# Swapping side chains on a nanobody against a macro domain protein

The target was a macro domain-containing protein from Pseudomonadota.

Target sequence: MSTPEIIFVFGSNVNGFHAGGAARYALDHYGAIWGAGYGLQGNAYAIPTMDHEMQTLSVDAIADHVAEFISFARERQQMSFLVTAIGCGIAGHDPADIGPLFAGVPENVFLSGKLTAALR

Starting nanobody, numbered sequentially along its chain: QVKLQESGGGLVQPGESLTLSCAVSVRNFAEASLGWYRQAPGKQREMVASILDDGRIFYLDSVKGRFTVSRDNTKNTVKLQMNSLKPEDTAIYYCNAIDFRRGRLSLYWGQGTQVTVSS

The two are predicted to dock like this:
Amino acid sequence: MSTPEIIFVFGSNVNGFHAGGAARYALDHYGAIWGAGYGLQGNAYAIPTMDHEMQTLSVDAIADHVAEFISFARERQQMSFLVTAIGCGIAGHDPADIGPLFAGVPENVFLSGKLTAALR
Amino acid sequence: QVKLQESGGGLVQPGESLTLSCAVSVRNFAEASLGWYRQAPGKQREMVASILDDGRIFYLDSVKGRFTVSRDNTKNTVKLQMNSLKPEDTAIYYCNAIDFRRGRLSLYWGQGTQVTVSS
């Protein structure tokens, strides 16, 4: 393997309208797919944090999606996942509520400083 | 007040063409991302074509080469040219506009226009 595959992990709405924030950055720079609200797309991974009507998902709903992401990442050690503070921007959750969802991530998952500071 | 109004739907034969138009009254039309979605009875609404604020265009795979989306920033309209229509294209077609400002994403839909492609 000549280069590691870097995956930008961002918070999305389930419609895949990557119009702003980290989602727009993923669209512009990591090959995120307009209209795709879930999972691996290009060199980006979407974790839903907002629903079809642009309302913030509960922490419990986000937790389900984070668990799916962690399982995905654990099976793909050739990839390195750079995780933004998902759910803490437009969606408005406190990092203290989101950070614990990432407890015990595999070594190929790299959390933002906001999430690391909130991790238990 | 944001309003989106579709026009141009109708009943056509397979292989014929239609042009859908959507008049969009948003404050900053040129900065909006625009698109066409469709919903057939009993199915989920699906993206057909989108044209973003920066000019990037995305199409549903099954319509590529047959449909063309465009925007006219002087008339504040988005259009969908639909060629080689098939019965599978029968649906209510909606235009949408997406605005992102000051950390808020706003999503607006039109009322829809029926497109029916008979057998």

Every structure and outcome here was computed by comparing predicted complexes, and none was measured.

## Trial 1: I98M and F100L

Both swaps lay in the binder's CDR3. Ile98 had rested against the target's Phe17 and Trp34, and Phe100 against its Ala19, Gly20 and Ile90.

For this variant, the interface was predicted to bind worse than that of the start, which remained the running best. Met98 kept Phe17 but traded Trp34 for the target's Ala19 and Met54, while binder Ser50 settled against Trp34. Leu100 found no lasting partner, suggesting that a flat ring suited this spot better.

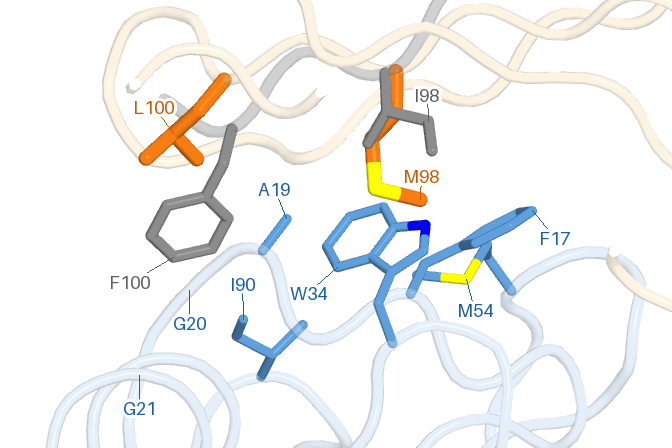
I98M and F100L near the target's Phe17, Ala19 and Trp34, with old side chains gray, new ones orange and target residues blue. Throughout, dashed lines are the polar contacts of just the one model drawn; only those that persist from model to model count as bonds in the text.

## Trial 2: L52Y and F100L

Leu52 in CDR2 had touched the target's Trp34, and Phe100 in CDR3 had covered its Ala19, Gly20 and Ile90.

Carrying these swaps, the modelled complex appeared far less stable than the running best. The binder could not be placed reliably, so its new contacts were unknown. Tyr52 may have crowded Trp34, compounding the loss of the ring at position 100.

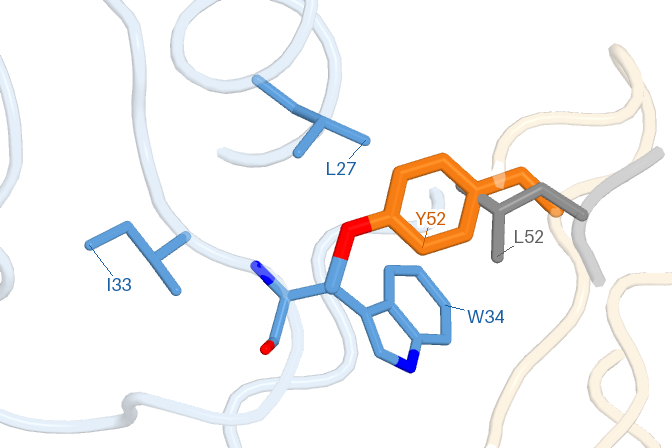
L52Y beside the target's Leu27, Ile33 and Trp34.

## Trial 3: S33D, R56S and I98V

Ser33 in CDR1 had met the target's Trp34, and Ile98 its Phe17 and Trp34. Arg56 in CDR2 had lain along a target helix, touching Leu27 and forming a salt bridge with Asp28, though close to the like-charged Arg24.

This variant was expected to bind much less strongly than the running best. No dependable arrangement emerged. Plausible costs were the removal of the salt bridge and a carboxylate set against a largely nonpolar ring.

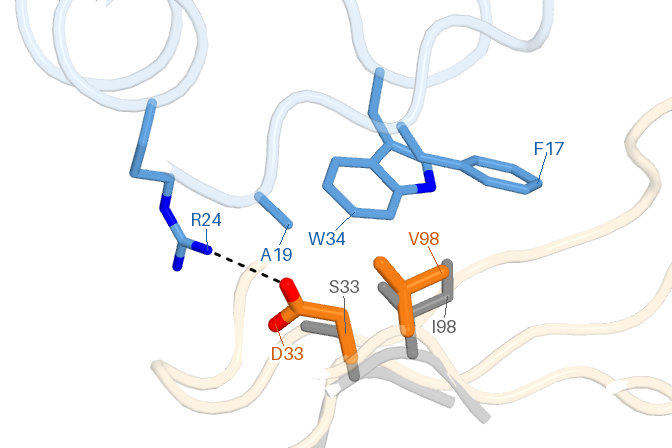
I98V and S33D with the target's Phe17, Ala19, Arg24 and Trp34.

## Trial 4: R56L and F100I

Binder Arg56 had paired with the target's Asp28 and leaned on Leu27, while Phe100 had reached its Ala19, Gly20 and Ile90.

With these swaps, predicted binding was far worse than for the running best, and the binder's position was uncertain. Leucine could not replace arginine's charge, nor isoleucine a broad aromatic face, and either loss may have mattered.

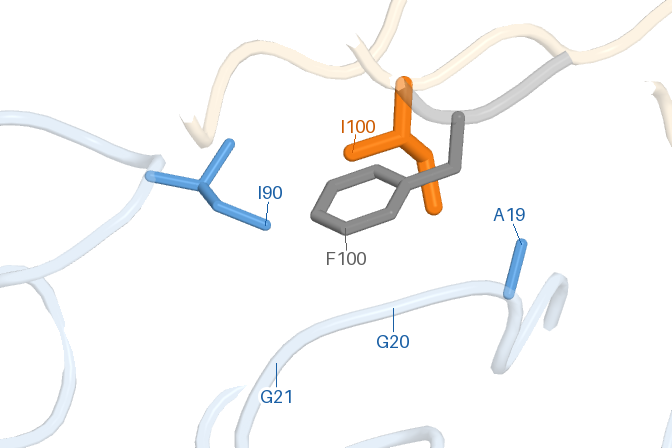
F100I near the target's Ala19, Gly20, Gly21 and Ile90.

## Trial 5: R56S, F58H and F100Y

In CDR2, Arg56 had engaged the target's Leu27 and Asp28, and Phe58 its Trp34. Phe100 had lain over the target's Ala19, Gly20 and Ile90.

The computed complex appeared less stable than the running best. Ser56 made no persistent contact, His58 kept Trp34, and Tyr100 kept Ala19 and Gly20 but not Ile90. Binder Ser50 also pressed against Trp34. The lost grip on the helix was a likely cause, although no swap was tested alone.

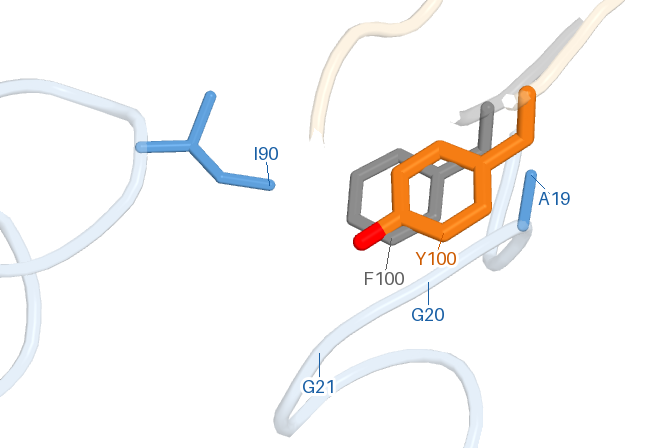
F100Y alongside the target's Ala19, Gly20, Gly21 and Ile90.

## Trial 6: S50F, D54E and R56H

All three swaps fell in CDR2. Ser50 had hydrogen-bonded to the target's Trp34. Asp54 and Arg56 had formed salt bridges with its Arg24 and Asp28 respectively, each also lying near a like charge.

The variant probably bound much less strongly than the running best, according to a prediction that yielded no trustworthy geometry. A longer acid and a mostly neutral histidine could have upset the charge pairing, and phenylalanine lacked serine's hydroxyl.

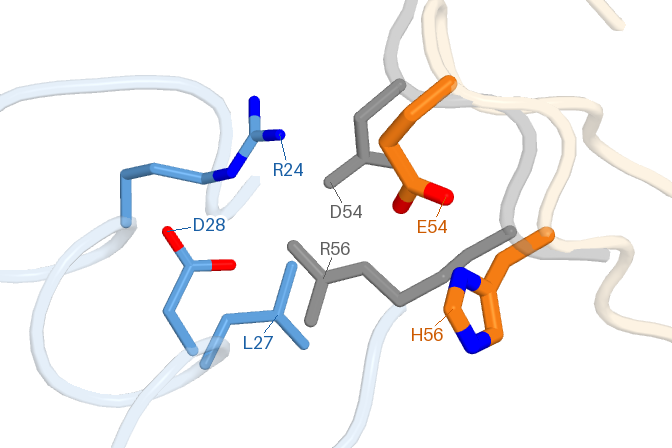
R56H and D54E with the target's Arg24, Leu27 and Asp28.

## Trial 7: F58Y and L107I

Phe58 in CDR2 had bordered the target's Trp34, and Leu107 in CDR3 had sat against its Phe17 and Met54.

For this variant, the interface was predicted to bind better, and both swaps entered the running best. Tyr58 and Ile107 kept the same partners, so the contacts did not explain the gain. An added hydroxyl or a shifted methyl branch may have refined the fit.

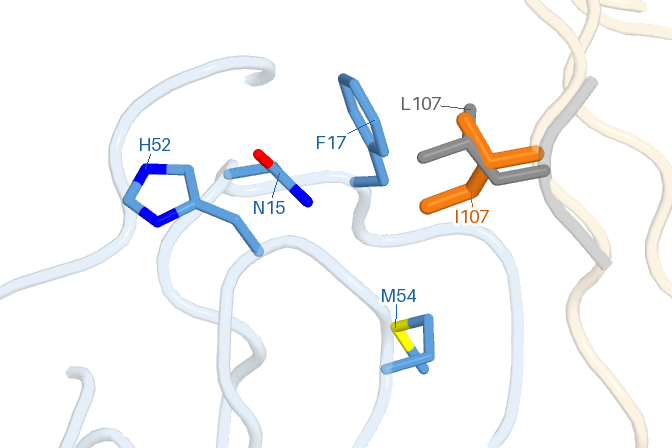
L107I among the target's Asn15, Phe17, His52 and Met54.

## Trial 8: S33F, L52I and F100Y

These swaps spanned all three CDRs. In the running best, Ser33 and Leu52 had flanked the target's Trp34, and Phe100 had covered its Ala19 and Gly20.

Carrying them, the modelled complex appeared more stable than the running best, and all three were kept. Phe33 touched Ala19 as well as Trp34, while Ile52 and Tyr100 retained their predecessors' partners. Binder Tyr58 gained the target's Ile33, and binder Ser50 lost its hydrogen bond to Trp34. Broader nonpolar packing perhaps outweighed that bond, though the credit belonged to the set.

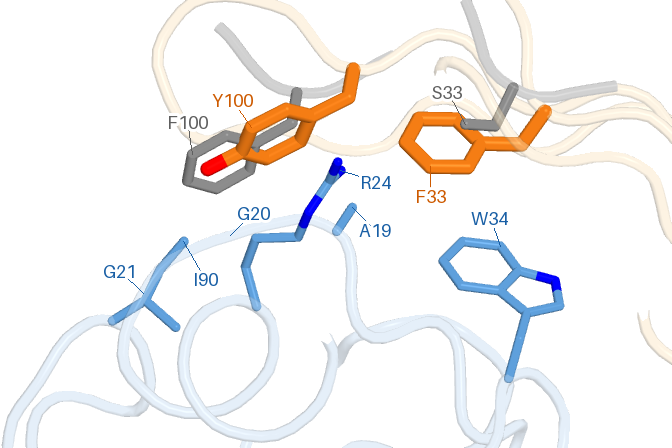
F100Y and S33F near the target's Ala19, Gly20 and Trp34.

## Trial 9: R56D, Y58M and N96F

Binder Arg56 had bridged to the target's Asp28 and touched Leu27, by now also hydrogen-bonding to that leucine's backbone. Tyr58 had met the target's Ile33 and Trp34, and Asn96 in CDR3 had only grazed its Phe17.

This variant was expected to bind far less strongly than the running best, and its contacts could not be assigned. Reversing the charge at position 56 probably turned attraction to Asp28 into repulsion, though the other swaps may have contributed.

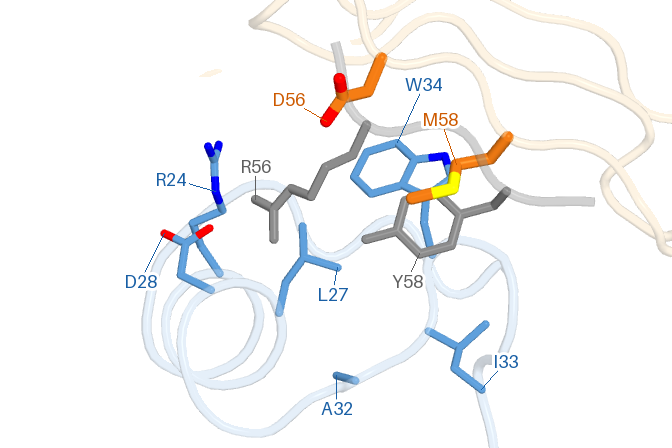
Y58M and R56D with the target's Leu27, Asp28, Ile33 and Trp34.

## Trial 10: F33Y, Y58A and L105D

Binder Phe33 had spanned the target's Ala19 and Trp34, and Tyr58 its Ile33 and Trp34. Leu105 in CDR3 had nestled against the target's Ala19 and Met54.

Here the computed interface bound far worse than that of the running best, with no reliable placement. Alanine removed a ring from beside Trp34, and aspartate brought charge to a nonpolar patch. Either could have masked the effect of Tyr33.

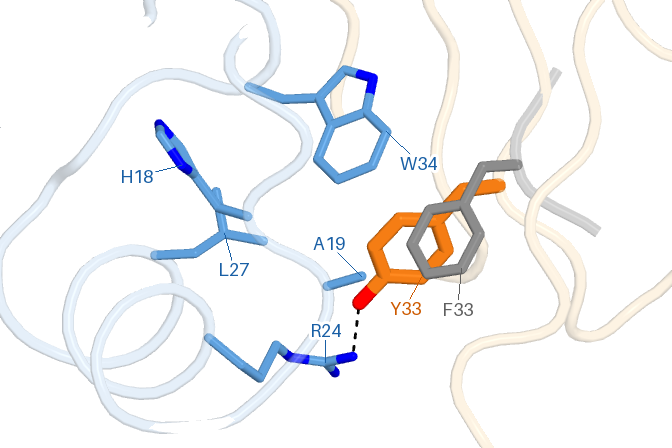
F33Y beside the target's Ala19, Arg24 and Trp34.

## Trial 11: F33Q, R56A and G103F

Binder Phe33 had contacted the target's Ala19 and Trp34, and Arg56 its Leu27 and Asp28. Gly103 in CDR3 had just brushed the target's Ile90.

With these swaps, the predicted complex appeared far less stable than the running best, and how the partners met was unresolved. Losing both the ring and the arginine was a reasonable explanation, and replacing glycine may also have strained the loop.

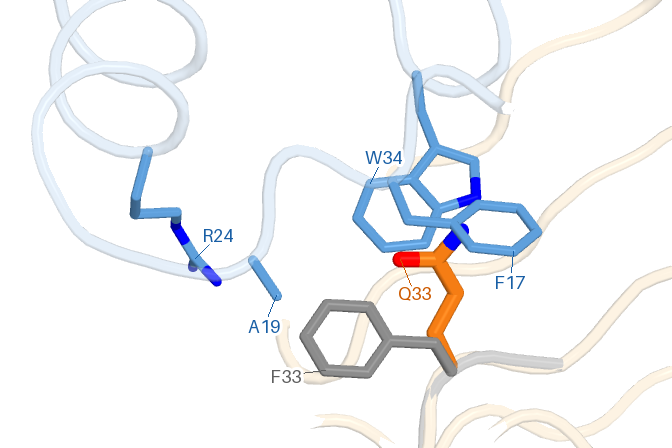
F33Q, overlaid on the earlier design's pose, near the target's Phe17, Ala19 and Trp34.

## Trial 12: S50F, L105W and I107M

Ser50 in CDR2 had made only glancing contact with the target's Trp34. In CDR3, Leu105 had met the target's Ala19 and Met54, and Ile107 its Phe17 and Met54.

The variant was predicted to bind much less strongly than the running best. Yet Phe50 lay against Trp34, Trp105 added Phe17, and Met107 added the target's Glu53. Binder Tyr58 lost the target's Ile33, hinting that the larger or longer side chains had shifted the fit elsewhere.

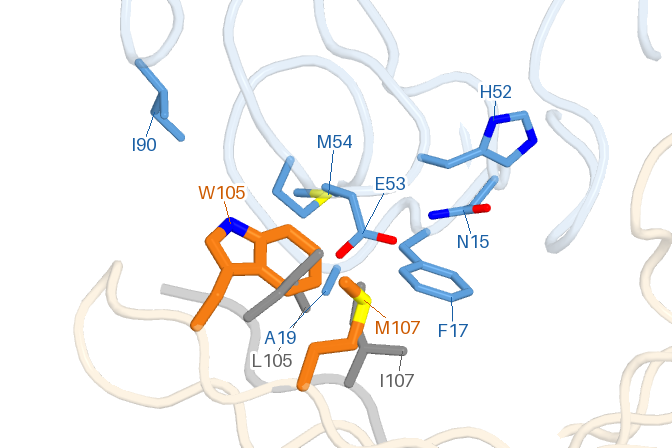
L105W and I107M among the target's Phe17, Ala19, Glu53 and Met54.

## Trial 13: A32L, I98V and L105I

Ala32 in CDR1 had made no consistent contact. In CDR3, Ile98 had touched the target's Phe17 and Trp34, and Leu105 its Ala19 and Met54.

For this variant, the modelled interface bound better, and all three swaps joined the running best. Leu32 still lacked a steady partner, and Val98 and Ile105 kept the old ones, leaving the gain unexplained by contacts. Compact, beta-branched side chains may have steadied CDR3. I98V had also appeared in trial 3, suggesting that its companions or its surroundings had caused that setback.

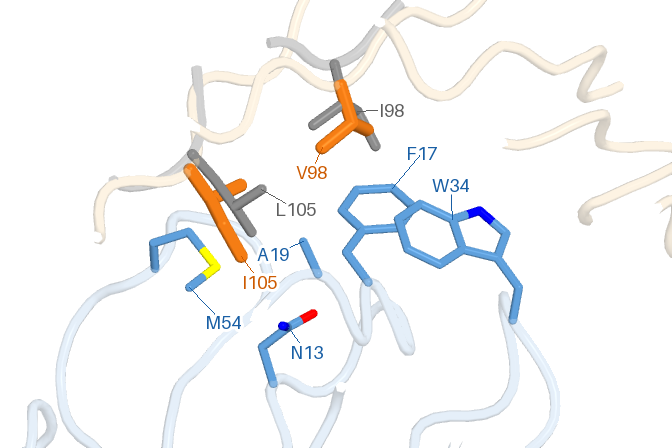
L105I and I98V with the target's Phe17, Ala19, Trp34 and Met54.

## Trial 14: V98G, I105L and I107Q

Within CDR3, Val98 had rested on the target's Phe17 and Trp34, Ile105 on its Ala19 and Met54, and Ile107 by now on Phe17 alone.

Carrying these swaps, the computed complex appeared far less stable than the running best. Gly98 lost steady contact, Leu105 kept only Met54, and Gln107 merely skimmed the target's Phe17 and His52. Binder Tyr100 traded the target's Gly20 for Trp34, and Tyr58 left the target's Ile33. Stripping nonpolar cover from Phe17 was a likely cost.

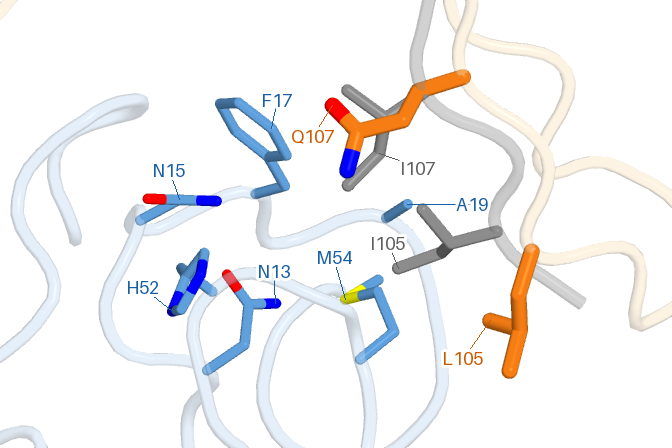
I107Q and I105L near the target's Phe17, Ala19, His52 and Met54.

## Trial 15: N96W and I105F

In CDR3, Asn96 had scarcely reached the target's Phe17, while Ile105 had fitted against its Ala19 and Met54.

This variant was expected to bind far less strongly than the running best. Trp96 met the target's Phe17 and Trp34, Phe105 kept the old partners, and binder Trp109 gained Phe17. However, binder Val98 lost Trp34 and Tyr58 lost the target's Ile33. As in trial 12, new bulk seemed to displace existing packing.

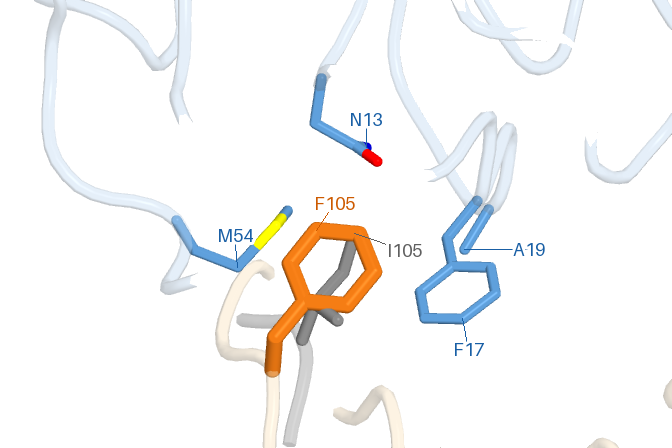
I105F beside the target's Asn13, Phe17, Ala19 and Met54.

## Trial 16: F33S, Y100I and I105L

Binder Phe33, Tyr100 and Ile105 had all converged on the target's Ala19, and had also touched its Trp34, Gly20 and Met54 respectively.

For this variant, predicted binding was worse than for the running best. Ser33 kept only Trp34, Ile100 only Ala19, and Leu105 only Met54. Elsewhere, framework Tyr37 hydrogen-bonded to the backbone of the target's Asn15, and binder Met47 and Asn96 met the target's Gly35 and Phe17 respectively. These additions apparently did not repay the thinner cover over Ala19 and Gly20.

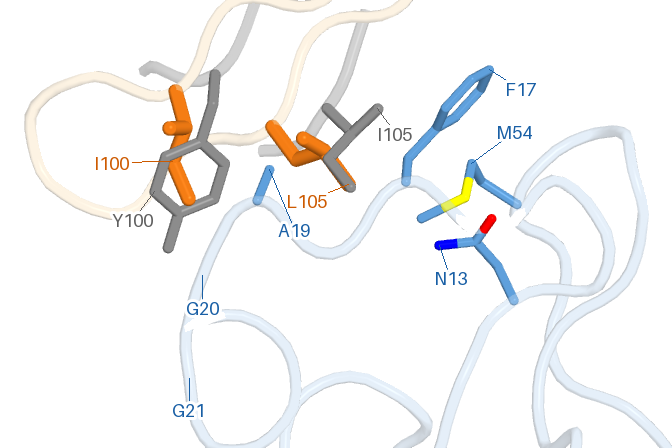
I105L and Y100I with the target's Ala19, Gly20 and Met54.

## Trial 17: Y58D, Y100F and I105F

Tyr58 in CDR2 had lain against the target's Ile33 and Trp34. In CDR3, Tyr100 had covered the target's Ala19 and Gly20, and Ile105 its Ala19 and Met54.

The modelled complex appeared far less stable than the running best. Asp58 kept Ile33 but lost Trp34, Phe100 retained its predecessor's partners, and Phe105 added the target's Phe17. Binder Ser50 and Ile52 gained the target's Trp34 and Leu27 respectively, and Arg56 was no longer near its Arg24. Replacing a ring with a charge beside Trp34 probably hurt, though Phe105, shared with trial 15, was also suspect.

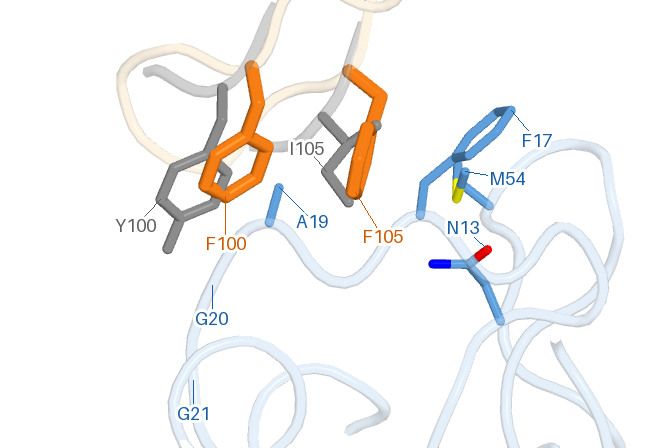
I105F and Y100F near the target's Phe17, Ala19, Gly20 and Met54.

## The overall best design

The design from trial 13 finished as the overall best, carrying A32L, S33F, L52I, F58Y, I98V, F100Y, L105I and L107I. It was predicted to bind far better than the start, and its interface was modelled with confidence.

Final sequence: QVKLQESGGGLVQPGESLTLSCAVSVRNFAELFLGWYRQAPGKQREMVASIIDDGRIYYLDSVKGRFTVSRDNTKNTVKLQMNSLKPEDTAIYYCNAVDYRRGRISIYWGQGTQVTVSS

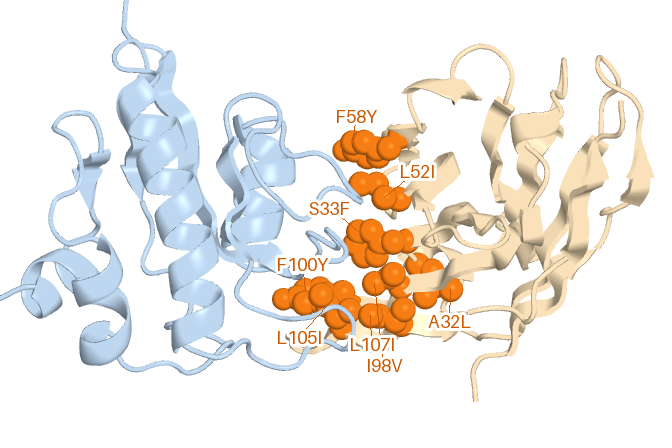
The whole final complex, with the target pale blue, the binder pale orange and side chains that differ from the start as orange spheres.

## What this target wanted from a binder

Because swaps always came in groups, the preferences at single positions remained inferences. Around the target's Trp34, the predictions favored a largely nonpolar enclosure made of binder Phe33, Ile52, Tyr58 and Val98. Over the target's Ala19 and Gly20, they favored an aromatic ring at binder position 100, whose flat face could lie close to such small residues. Across the target's Phe17, Ala19 and Met54, they favored compact, branched side chains at binder positions 98, 105 and 107, with framework Tyr37 also against Phe17.

At the target's helix, the favored designs kept complementary charges: binder Asp53 and Asp54 faced Arg24, and binder Arg56 held Leu27 and Asp28. Asp53 was never varied, but every variant lacking Arg56 fared worse.

The predictions disfavored combinations that put charged or polar side chains on the nonpolar patches, removed the rings at binder positions 58 or 100, or added large aromatics at 50, 52, 96, 103 or 105. They favored preserving the charge pairs and refining the packing over simply touching more of the target.